Client: My starting design is a 76-residue minibinder: SAYEARRAALREDISVIMPVIAELRAASKSPAVRALIDRRLRELERAKEHSPDLEAVLWHALDVHSEAVSLVRAEQ

Its target is a bacterial DUF4327 domain-containing protein: MNQQVIHPLARLQRQVRSLVERKLLKPSDSIWKIALLYGDDWAFLKQELLDYEFTMQDPVSELLLVERWDDEE

Predicted structure:
């Protein structure tokens, strides 16, 4: 499969990592704070987080630890 | 108990989100949008106090926030 398109959660992860590096978000902050930063774009990303079984109280650092977002079956 | 501590933490997070939604209500110039957001906030307050599943309520609060953002942006 050609993977020219980045997985939506991989794009989210890169954006969140940038926010943490810029000190606009702490690694210990709960994931629900991401929703507040993204506004109406959140609805799209919410389902992906649910599919990966994240909870809204999980720390951002758990999102950042994921090494692969592929959908290998 | 750990159960009661988790519920208290979830209730606290929901309580932090609700004022953020209220700020969006205050930013709206549409009486219909303000009324909708008010209804959502009342529903969230009841669910925060009564729901057996506060995790689901937290997800719903985030949905309400996203809806409110969309509605307010559509006014501009």
């Amino acid at each position: 499969m050609n993977q020219q398109v980045i997985h939506p959660l991989a794009r989210l992860q890169r954006q969140v990592r940038s926010l943490v590096e810029r000190k606009l978000l702490k690694p210990s902050d709960s994931i629900w704070k991401i929703a507040l930063l993204y506004g109406d774009d959140w609805a799209f990303l919410k389902q992906e987080l649910l599919d990966y079984e994240f909870t809204m109280q999980d720390p951002v650092s758990e999102l950042l630890l994921v090494e692969r977002w592929d959908d290998e079956e | 108990s750990a159960y009661e501590a988790r519920r208290a933490a979830l209730r606290e997070d929901i309580s932090v989100i609700m004022p953020v939604i209220a700020e969006l209500r205050a930013a709206s110039k549409s009486p219909a949008v303000r009324a909708l957001i008010d209804r959502r906030l009342r529903e969230l307050e009841r669910a925060k106090e009564h729901s057996p599943d506060l995790e689901a309520v937290l997800w719903h609060a985030l949905d309400v926030h996203s809806e409110a953002v969309s509605l307010v942006r559509a006014e501009q």

How does it sit?

Consultant: Every structure and outcome here is computed, not measured. Binder helix 1 lies against target Trp32 and Gln57. On helix 3, Trp59 and Leu62 cover a largely hydrophobic patch around target Trp42 and Met56, while Asp63 and Arg73 form salt bridges with target Lys46 and Asp40, respectively.

Client: I'm planning R6K, V69F and S70R in the binder. Arg6 grazes target Gln57, Val69 rests on target Gly39 and Asp40, and Ser70 just reaches that aspartate. What happens to binding?

Consultant: Predicted binding increases, and this mutant becomes the running best. Lys6 hydrogen-bonds to target Gln57, Phe69 keeps valine's partners, and Arg70 leans on target Asp40. Binder Asp63 gains a hydrogen bond to target Trp42, and Ser66 settles against target Gly39. A broad ring over glycine and a positive charge near aspartate plausibly help, though no swap is isolated.

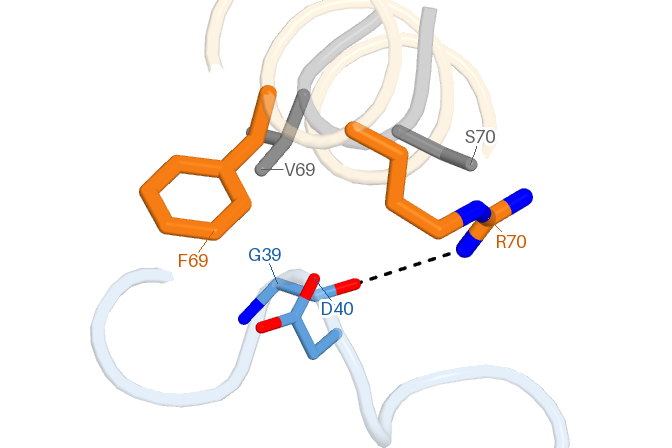
V69F and S70R beside target Gly39 and Asp40, with old side chains gray, new ones orange and target residues blue. These views use one predicted model apiece and draw its polar contacts as dashes; the text goes by what most predictions agree on, which may be fewer bonds.

Client: Tell me plainly whether adding K6D and F69N helps or harms. Lys6 bonds to target Gln57, and Phe69 covers target Gly39 and Asp40.

Consultant: It harms predicted binding badly, leaving no reliable pose. Losing the ring or reversing the charge could be responsible.

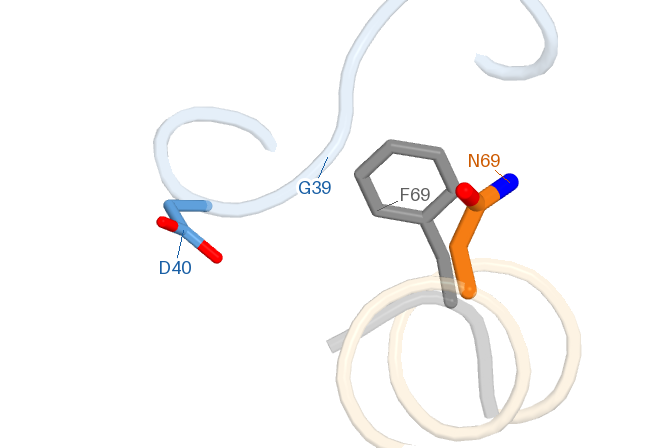
F69N beside target Gly39 and Asp40.

Client: Assess K6Q, I17E and D63Y. Lys6 meets target Gln57, Ile17 touches target Trp32, and Asp63 links target Trp42 and Lys46.

Consultant: Expect a large loss of affinity. The placement is uncertain, but removing a salt bridge and putting charge into a hydrophobic contact both look costly.

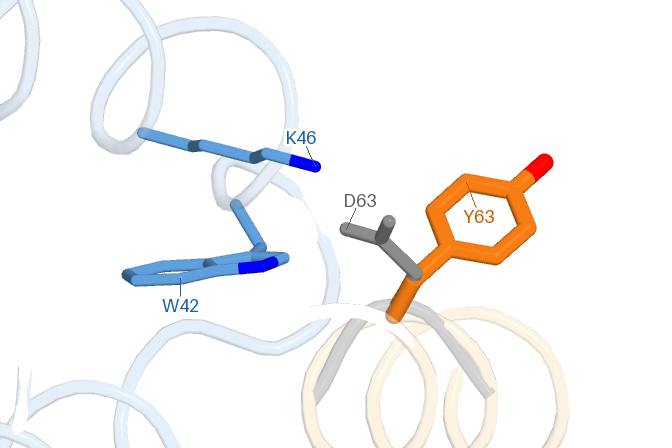
D63Y overlaid on the earlier pose, with target Trp42 and Lys46.

Client: Quick check on K6H, W59E and R70T: gain, loss or wash? Lys6 and Arg70 contact target Gln57 and Asp40; Trp59 spans target Trp42, Lys46, Leu50 and Met56.

Consultant: A heavy predicted loss, with no dependable arrangement. Glutamate probably cannot replace tryptophan's broad nonpolar face.

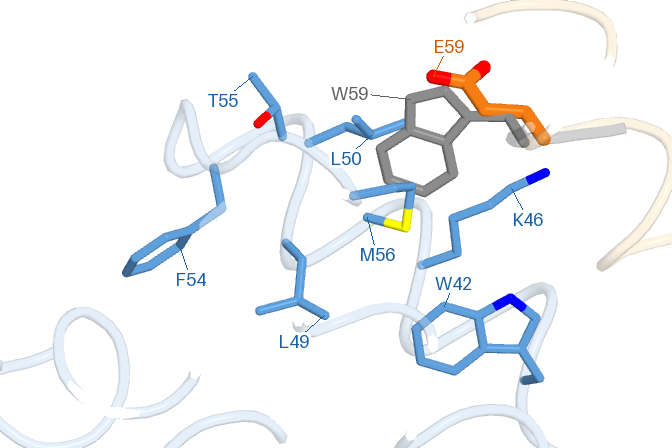
W59E among target Trp42, Lys46, Leu50 and Met56.

Client: Would ordering A9K with F69M give me a better binder? Ala9 now only brushes target Gln57; Phe69 covers target Gly39 and Asp40.

Consultant: No, it is predicted to be far worse. Lys9 adds no contact, Met69 misses target Asp40, and binder Ser66 loses its packing against target Gly39. A flexible chain may cover this surface less well than a ring.

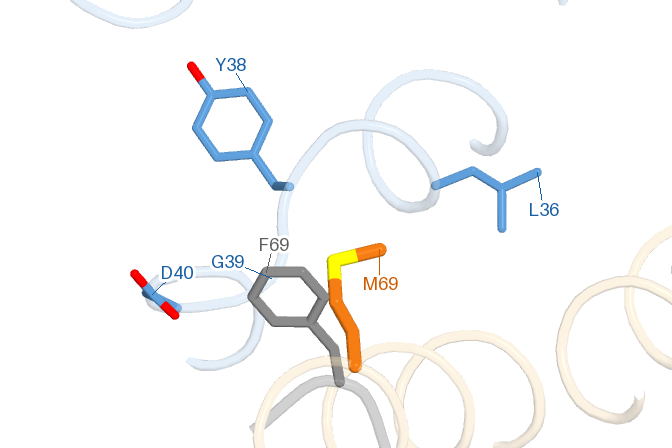
F69M near target Leu36, Gly39 and Asp40.

Client: Suppose I introduce L10Y, V20F and W59E. Leu10 touches target Gln57, Val20 skims target Leu36, and Trp59 covers the hydrophobic patch. What happens?

Consultant: Modelled binding falls sharply, and no clear pose emerges. W59E is again suspect, though the added rings could also crowd the interface.

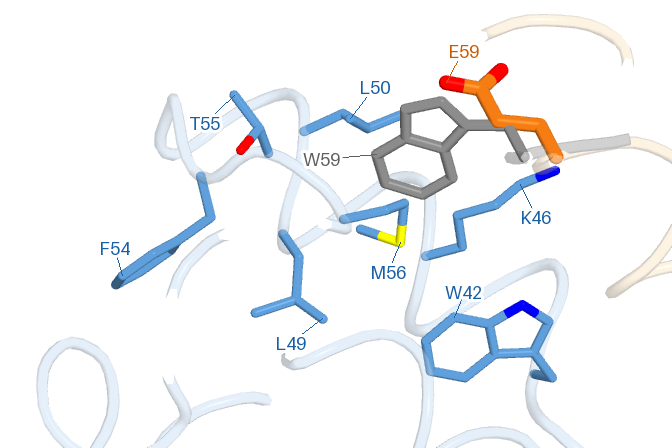
W59E facing target Trp42, Lys46, Leu50 and Met56.

Client: Do I17A and L62Y help or harm? Both original residues touch target Trp32, and Leu62 also meets target Ala35, Leu36, Trp42 and Met56.

Consultant: They do severe predicted harm. With no trustworthy pose, I can only infer that tyrosine overfills leucine's space while alanine leaves a gap.

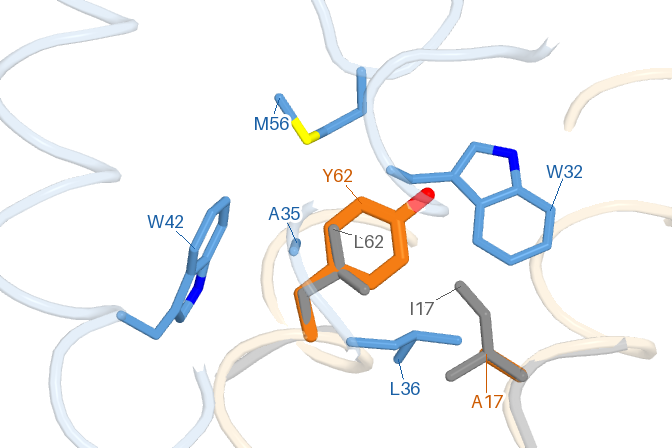
L62Y and I17A overlaid on the earlier pose, with target Trp32, Leu36 and Trp42.

Client: Is W59D, L62V and F69L likely to gain or lose affinity? Trp59 and Leu62 fill the hydrophobic patch; Phe69 lies over target Gly39 and Asp40.

Consultant: It is expected to lose a great deal, and its docking is unresolved. Each swap shrinks a side chain, probably leaving too little nonpolar contact.

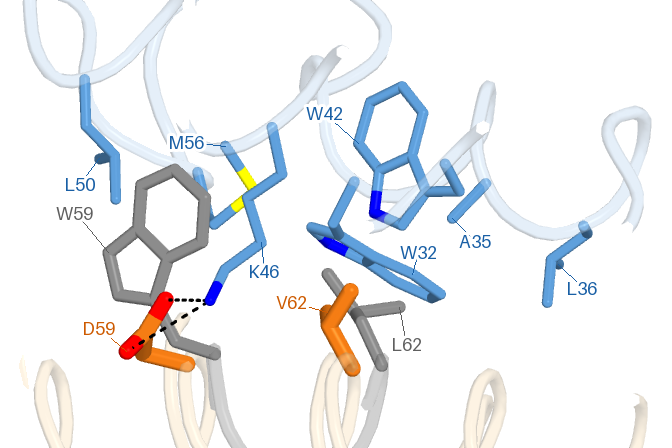
L62V and W59D with target Trp32, Trp42, Leu50 and Met56.

Client: A9G, S66A and R70H: gain, loss or wash? Ala9 grazes target Gln57, Ser66 hydrogen-bonds to the target's Gly39 backbone and touches its Trp42, and Arg70 rests on target Asp40.

Consultant: A large computed loss. Ala66 still touches target Trp42 but lacks the bonding hydroxyl, while His70 and Gly9 hardly reach their partners. The lost contacts probably matter, and glycine may loosen the helix.

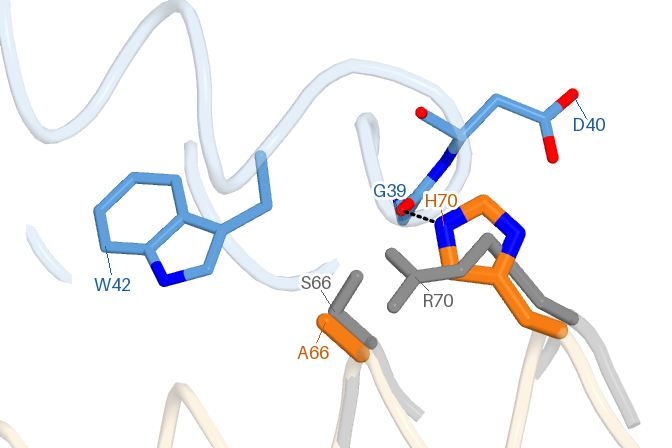
S66A and R70H beside target Gly39, Asp40 and Trp42.

Client: Would K6R, D63N and S66R improve on the running best? Lys6 bonds to target Gln57, Asp63 to target Trp42 and Lys46, and Ser66 to target Gly39.

Consultant: No, the prediction is much worse, without a settled pose. Asparagine cannot form the salt bridge, and arginine may be too bulky for serine's place.

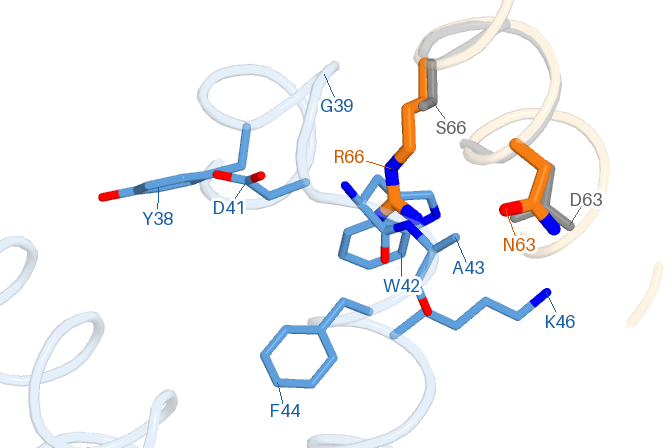
S66R and D63N overlaid on the earlier pose, with target Gly39, Trp42 and Lys46.

Client: I'm considering I17A, L62N and H65F. Ile17 touches target Trp32, Leu62 sits in the hydrophobic patch, and His65 meets target Leu36. How does binding respond?

Consultant: It is predicted to drop steeply, and the contacts cannot be trusted. Polar asparagine in a greasy site is one plausible cause.

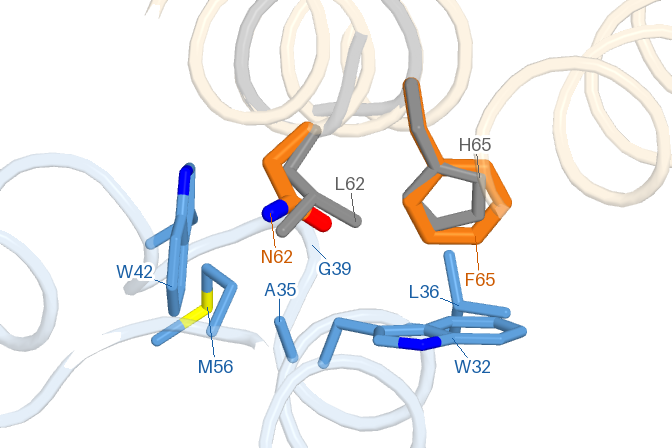
L62N and H65F overlaid on the earlier pose, with target Trp32, Leu36 and Trp42.

Client: Plainly, do V20L and W59M help or harm? Val20 just reaches target Leu36; Trp59 spans target Trp42, Lys46, Leu50 and Met56.

Consultant: They greatly harm modelled binding. Leu20 now sits against target Leu36, but Met59 loses target Trp42. Binder Asp63 also loses its bond to that tryptophan and its packing against target Lys46, suggesting that Trp59 helps organize neighboring contacts.

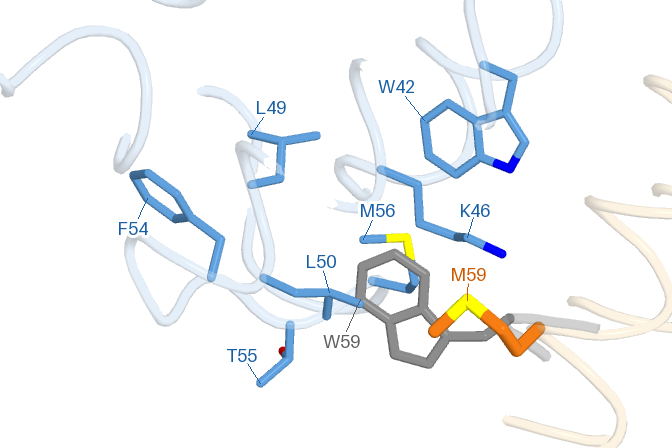
W59M among target Trp42, Lys46, Leu50 and Met56.

Client: Assess D13S, R70F and R73K. Asp13 hydrogen-bonds to target Trp32 and Gln57; both arginines contact target Asp40.

Consultant: Expected affinity is far lower, with no convincing placement. Serine may be too short to bridge both partners, and phenylalanine removes a positive charge near target Asp40.

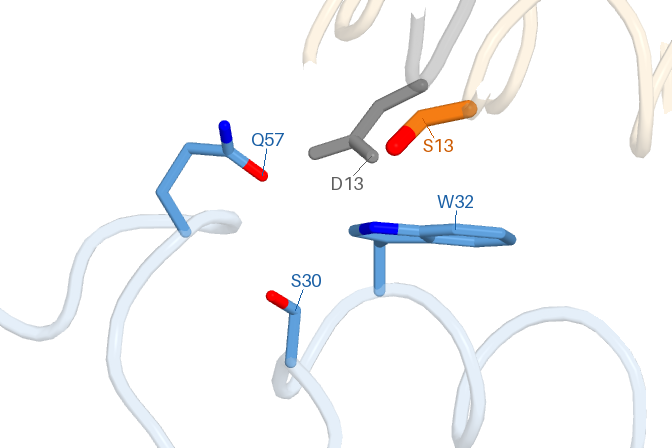
D13S near target Ser30, Trp32 and Gln57.

Client: Gain, loss or wash for K6N with D63E? Lys6 bonds to target Gln57, Asp63 to target Trp42 and Lys46.

Consultant: A major predicted loss, with the pose in doubt. Glutamate keeps the charge, so length may matter, but K6N could equally be responsible.

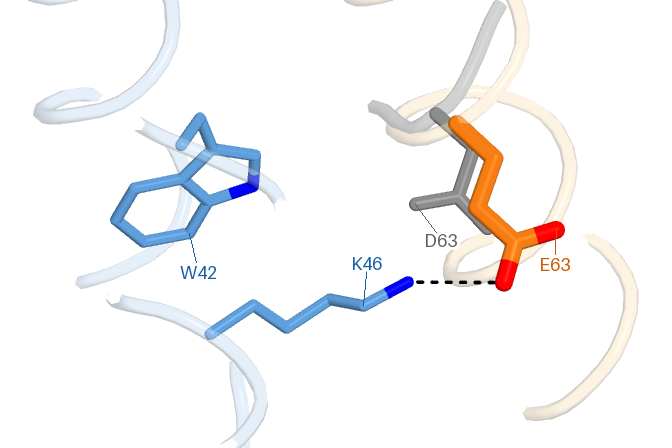
D63E beside target Trp42 and Lys46.

Client: Would A9F with D13E be a better binder? Ala9 skims target Gln57; Asp13 bonds to target Trp32 and Gln57.

Consultant: No, a far worse one by prediction. Phe9 rests on target Gln57, but Glu13 bonds only to target Trp32. Binder Val20 gains packing against target Leu36, while Leu62 and Ser66 lose theirs against target Ala35 and Gly39. The added bulk may shift the binder.

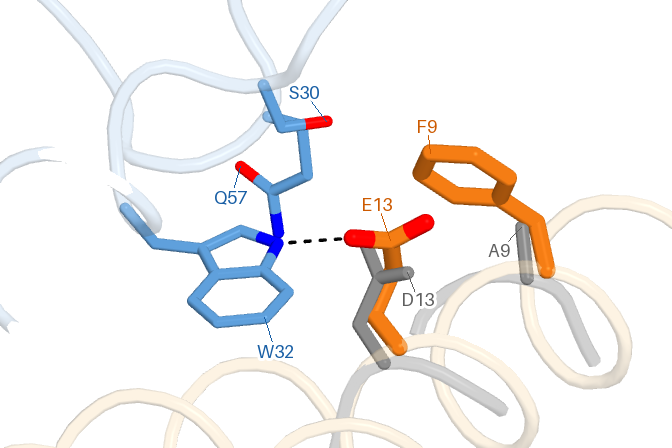
D13E and A9F near target Ser30, Trp32 and Gln57.

Client: What happens with D13E, W59F and D63A? Asp13 links target Trp32 and Gln57; Trp59 and Asp63 both engage target Trp42 and Lys46.

Consultant: Computed binding decreases greatly, and the geometry is unclear. A smaller ring, a missing salt bridge and a longer acid could each contribute.

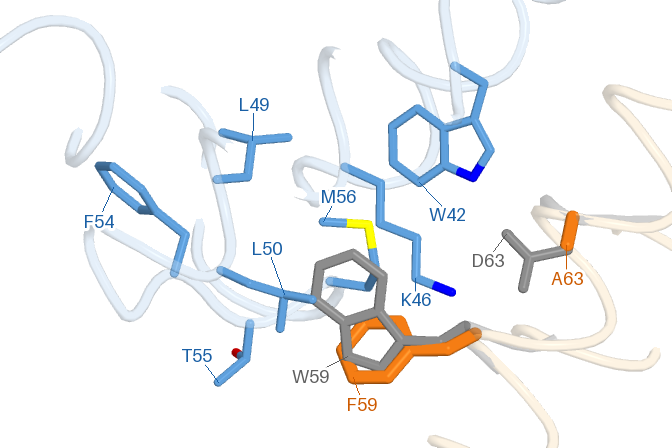
W59F and D63A overlaid on the earlier pose, with target Trp42, Lys46 and Met56.

Client: Do A9S and L58I help or harm? Ala9 brushes target Gln57, and Leu58 rests on target Met56.

Consultant: They help predicted binding, and both join the running best. Ser9 makes backbone and side-chain hydrogen bonds with target Gln57, Ile58 touches target Trp32 as well as Met56, and binder Trp59 now reaches target Thr55. A small hydroxyl plausibly suits glutamine, and isoleucine's branching may fit more snugly, but the credit cannot be divided.

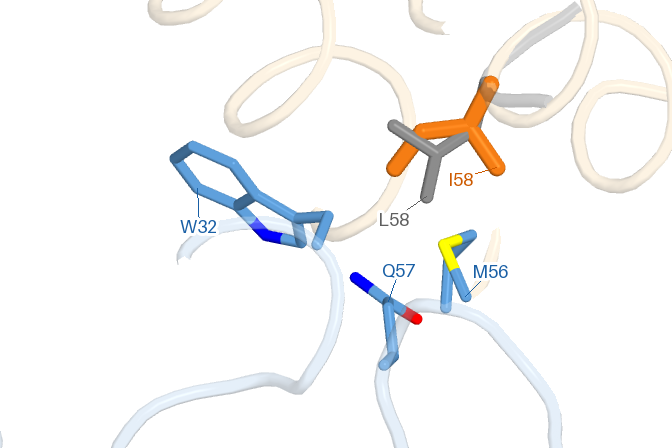
L58I beside target Trp32, Met56 and Gln57.

Client: Is adding L62F and F69M likely to gain or lose affinity? Leu62 nestles in the hydrophobic patch; Phe69 covers target Gly39 and Asp40.

Consultant: A large loss is expected, with no credible pose. Phenylalanine may crowd position 62, though F69M also appears in an earlier poor mutant.

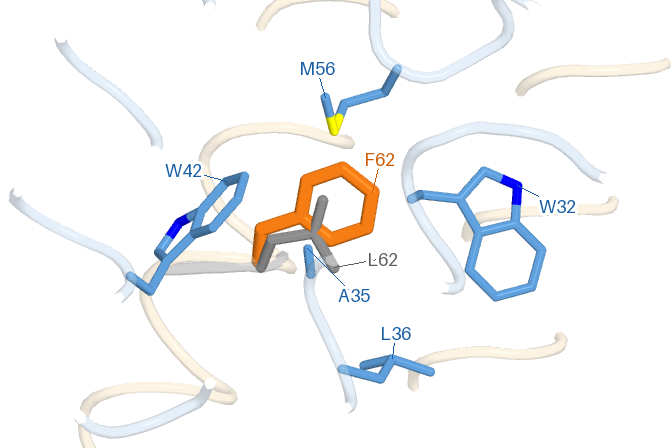
L62F overlaid on the earlier pose, with target Trp32, Ala35, Trp42 and Met56.

Client: S66N and F69Y: gain, loss or wash? Ser66 contacts target Gly39 and Trp42, and Phe69 target Gly39 and Asp40.

Consultant: A predicted loss, though milder than the others. Asn66 keeps the backbone bond and the target Trp42 contact but stops packing against target Gly39. Tyr69 and binder Arg70 no longer rest on target Asp40. Slightly larger polar groups may disturb this close fit.

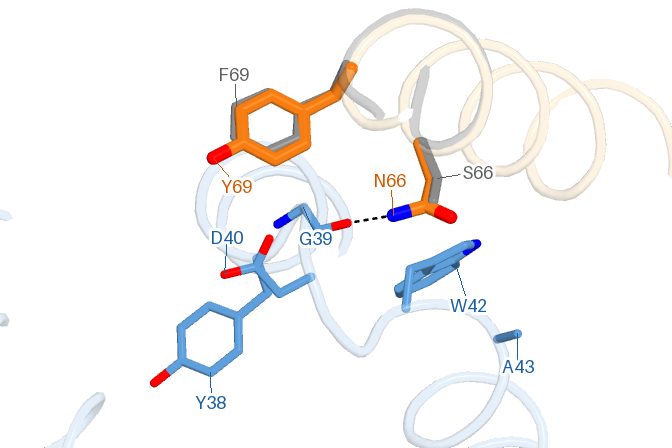
S66N and F69Y near target Gly39, Asp40 and Trp42.

Client: Which design is best overall?

Consultant: The one carrying R6K, A9S, L58I, V69F and S70R. Its interface is confidently modelled, and it is predicted to bind far better than the start: SAYEAKRASLREDISVIMPVIAELRAASKSPAVRALIDRRLRELERAKEHSPDLEAVIWHALDVHSEAFRLVRAEQ

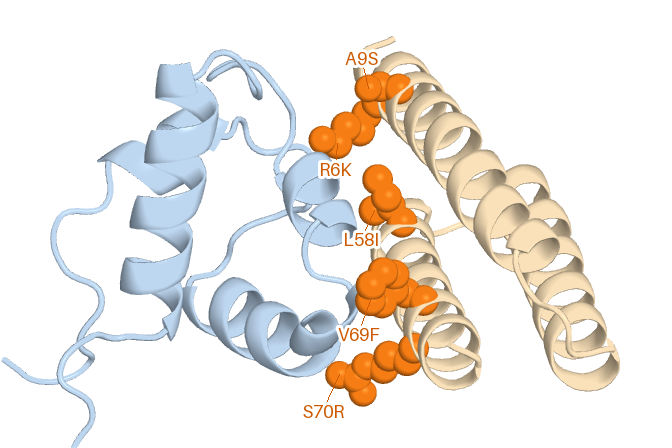
The final complex, with the target pale blue, the binder pale orange and side chains changed from the start as orange spheres.

Client: So what does this target want?

Consultant: The predictions favor a closely fitted hydrophobic center: a broad tryptophan at binder position 59, leucine at 62, and aliphatic residues at 17 and 58 against target Trp32. Around it they favor short polar side chains, with Asp13 bridging target Trp32 and Gln57, Asp63 pairing with target Trp42 and Lys46, and Ser66 bonding to the target's Gly39 backbone. At one end, Lys6 and Ser9 offer hydrogen bonds to target Gln57. At the other, Phe69 covers target Gly39 while Arg70 and Arg73 meet target Asp40.

Because the swaps come in groups, each preference is an inference. Still, the predictions argue against shrinking or charging position 59, making 62 aromatic or polar, lengthening or neutralizing Asp13 and Asp63, or replacing Ser66 and Phe69.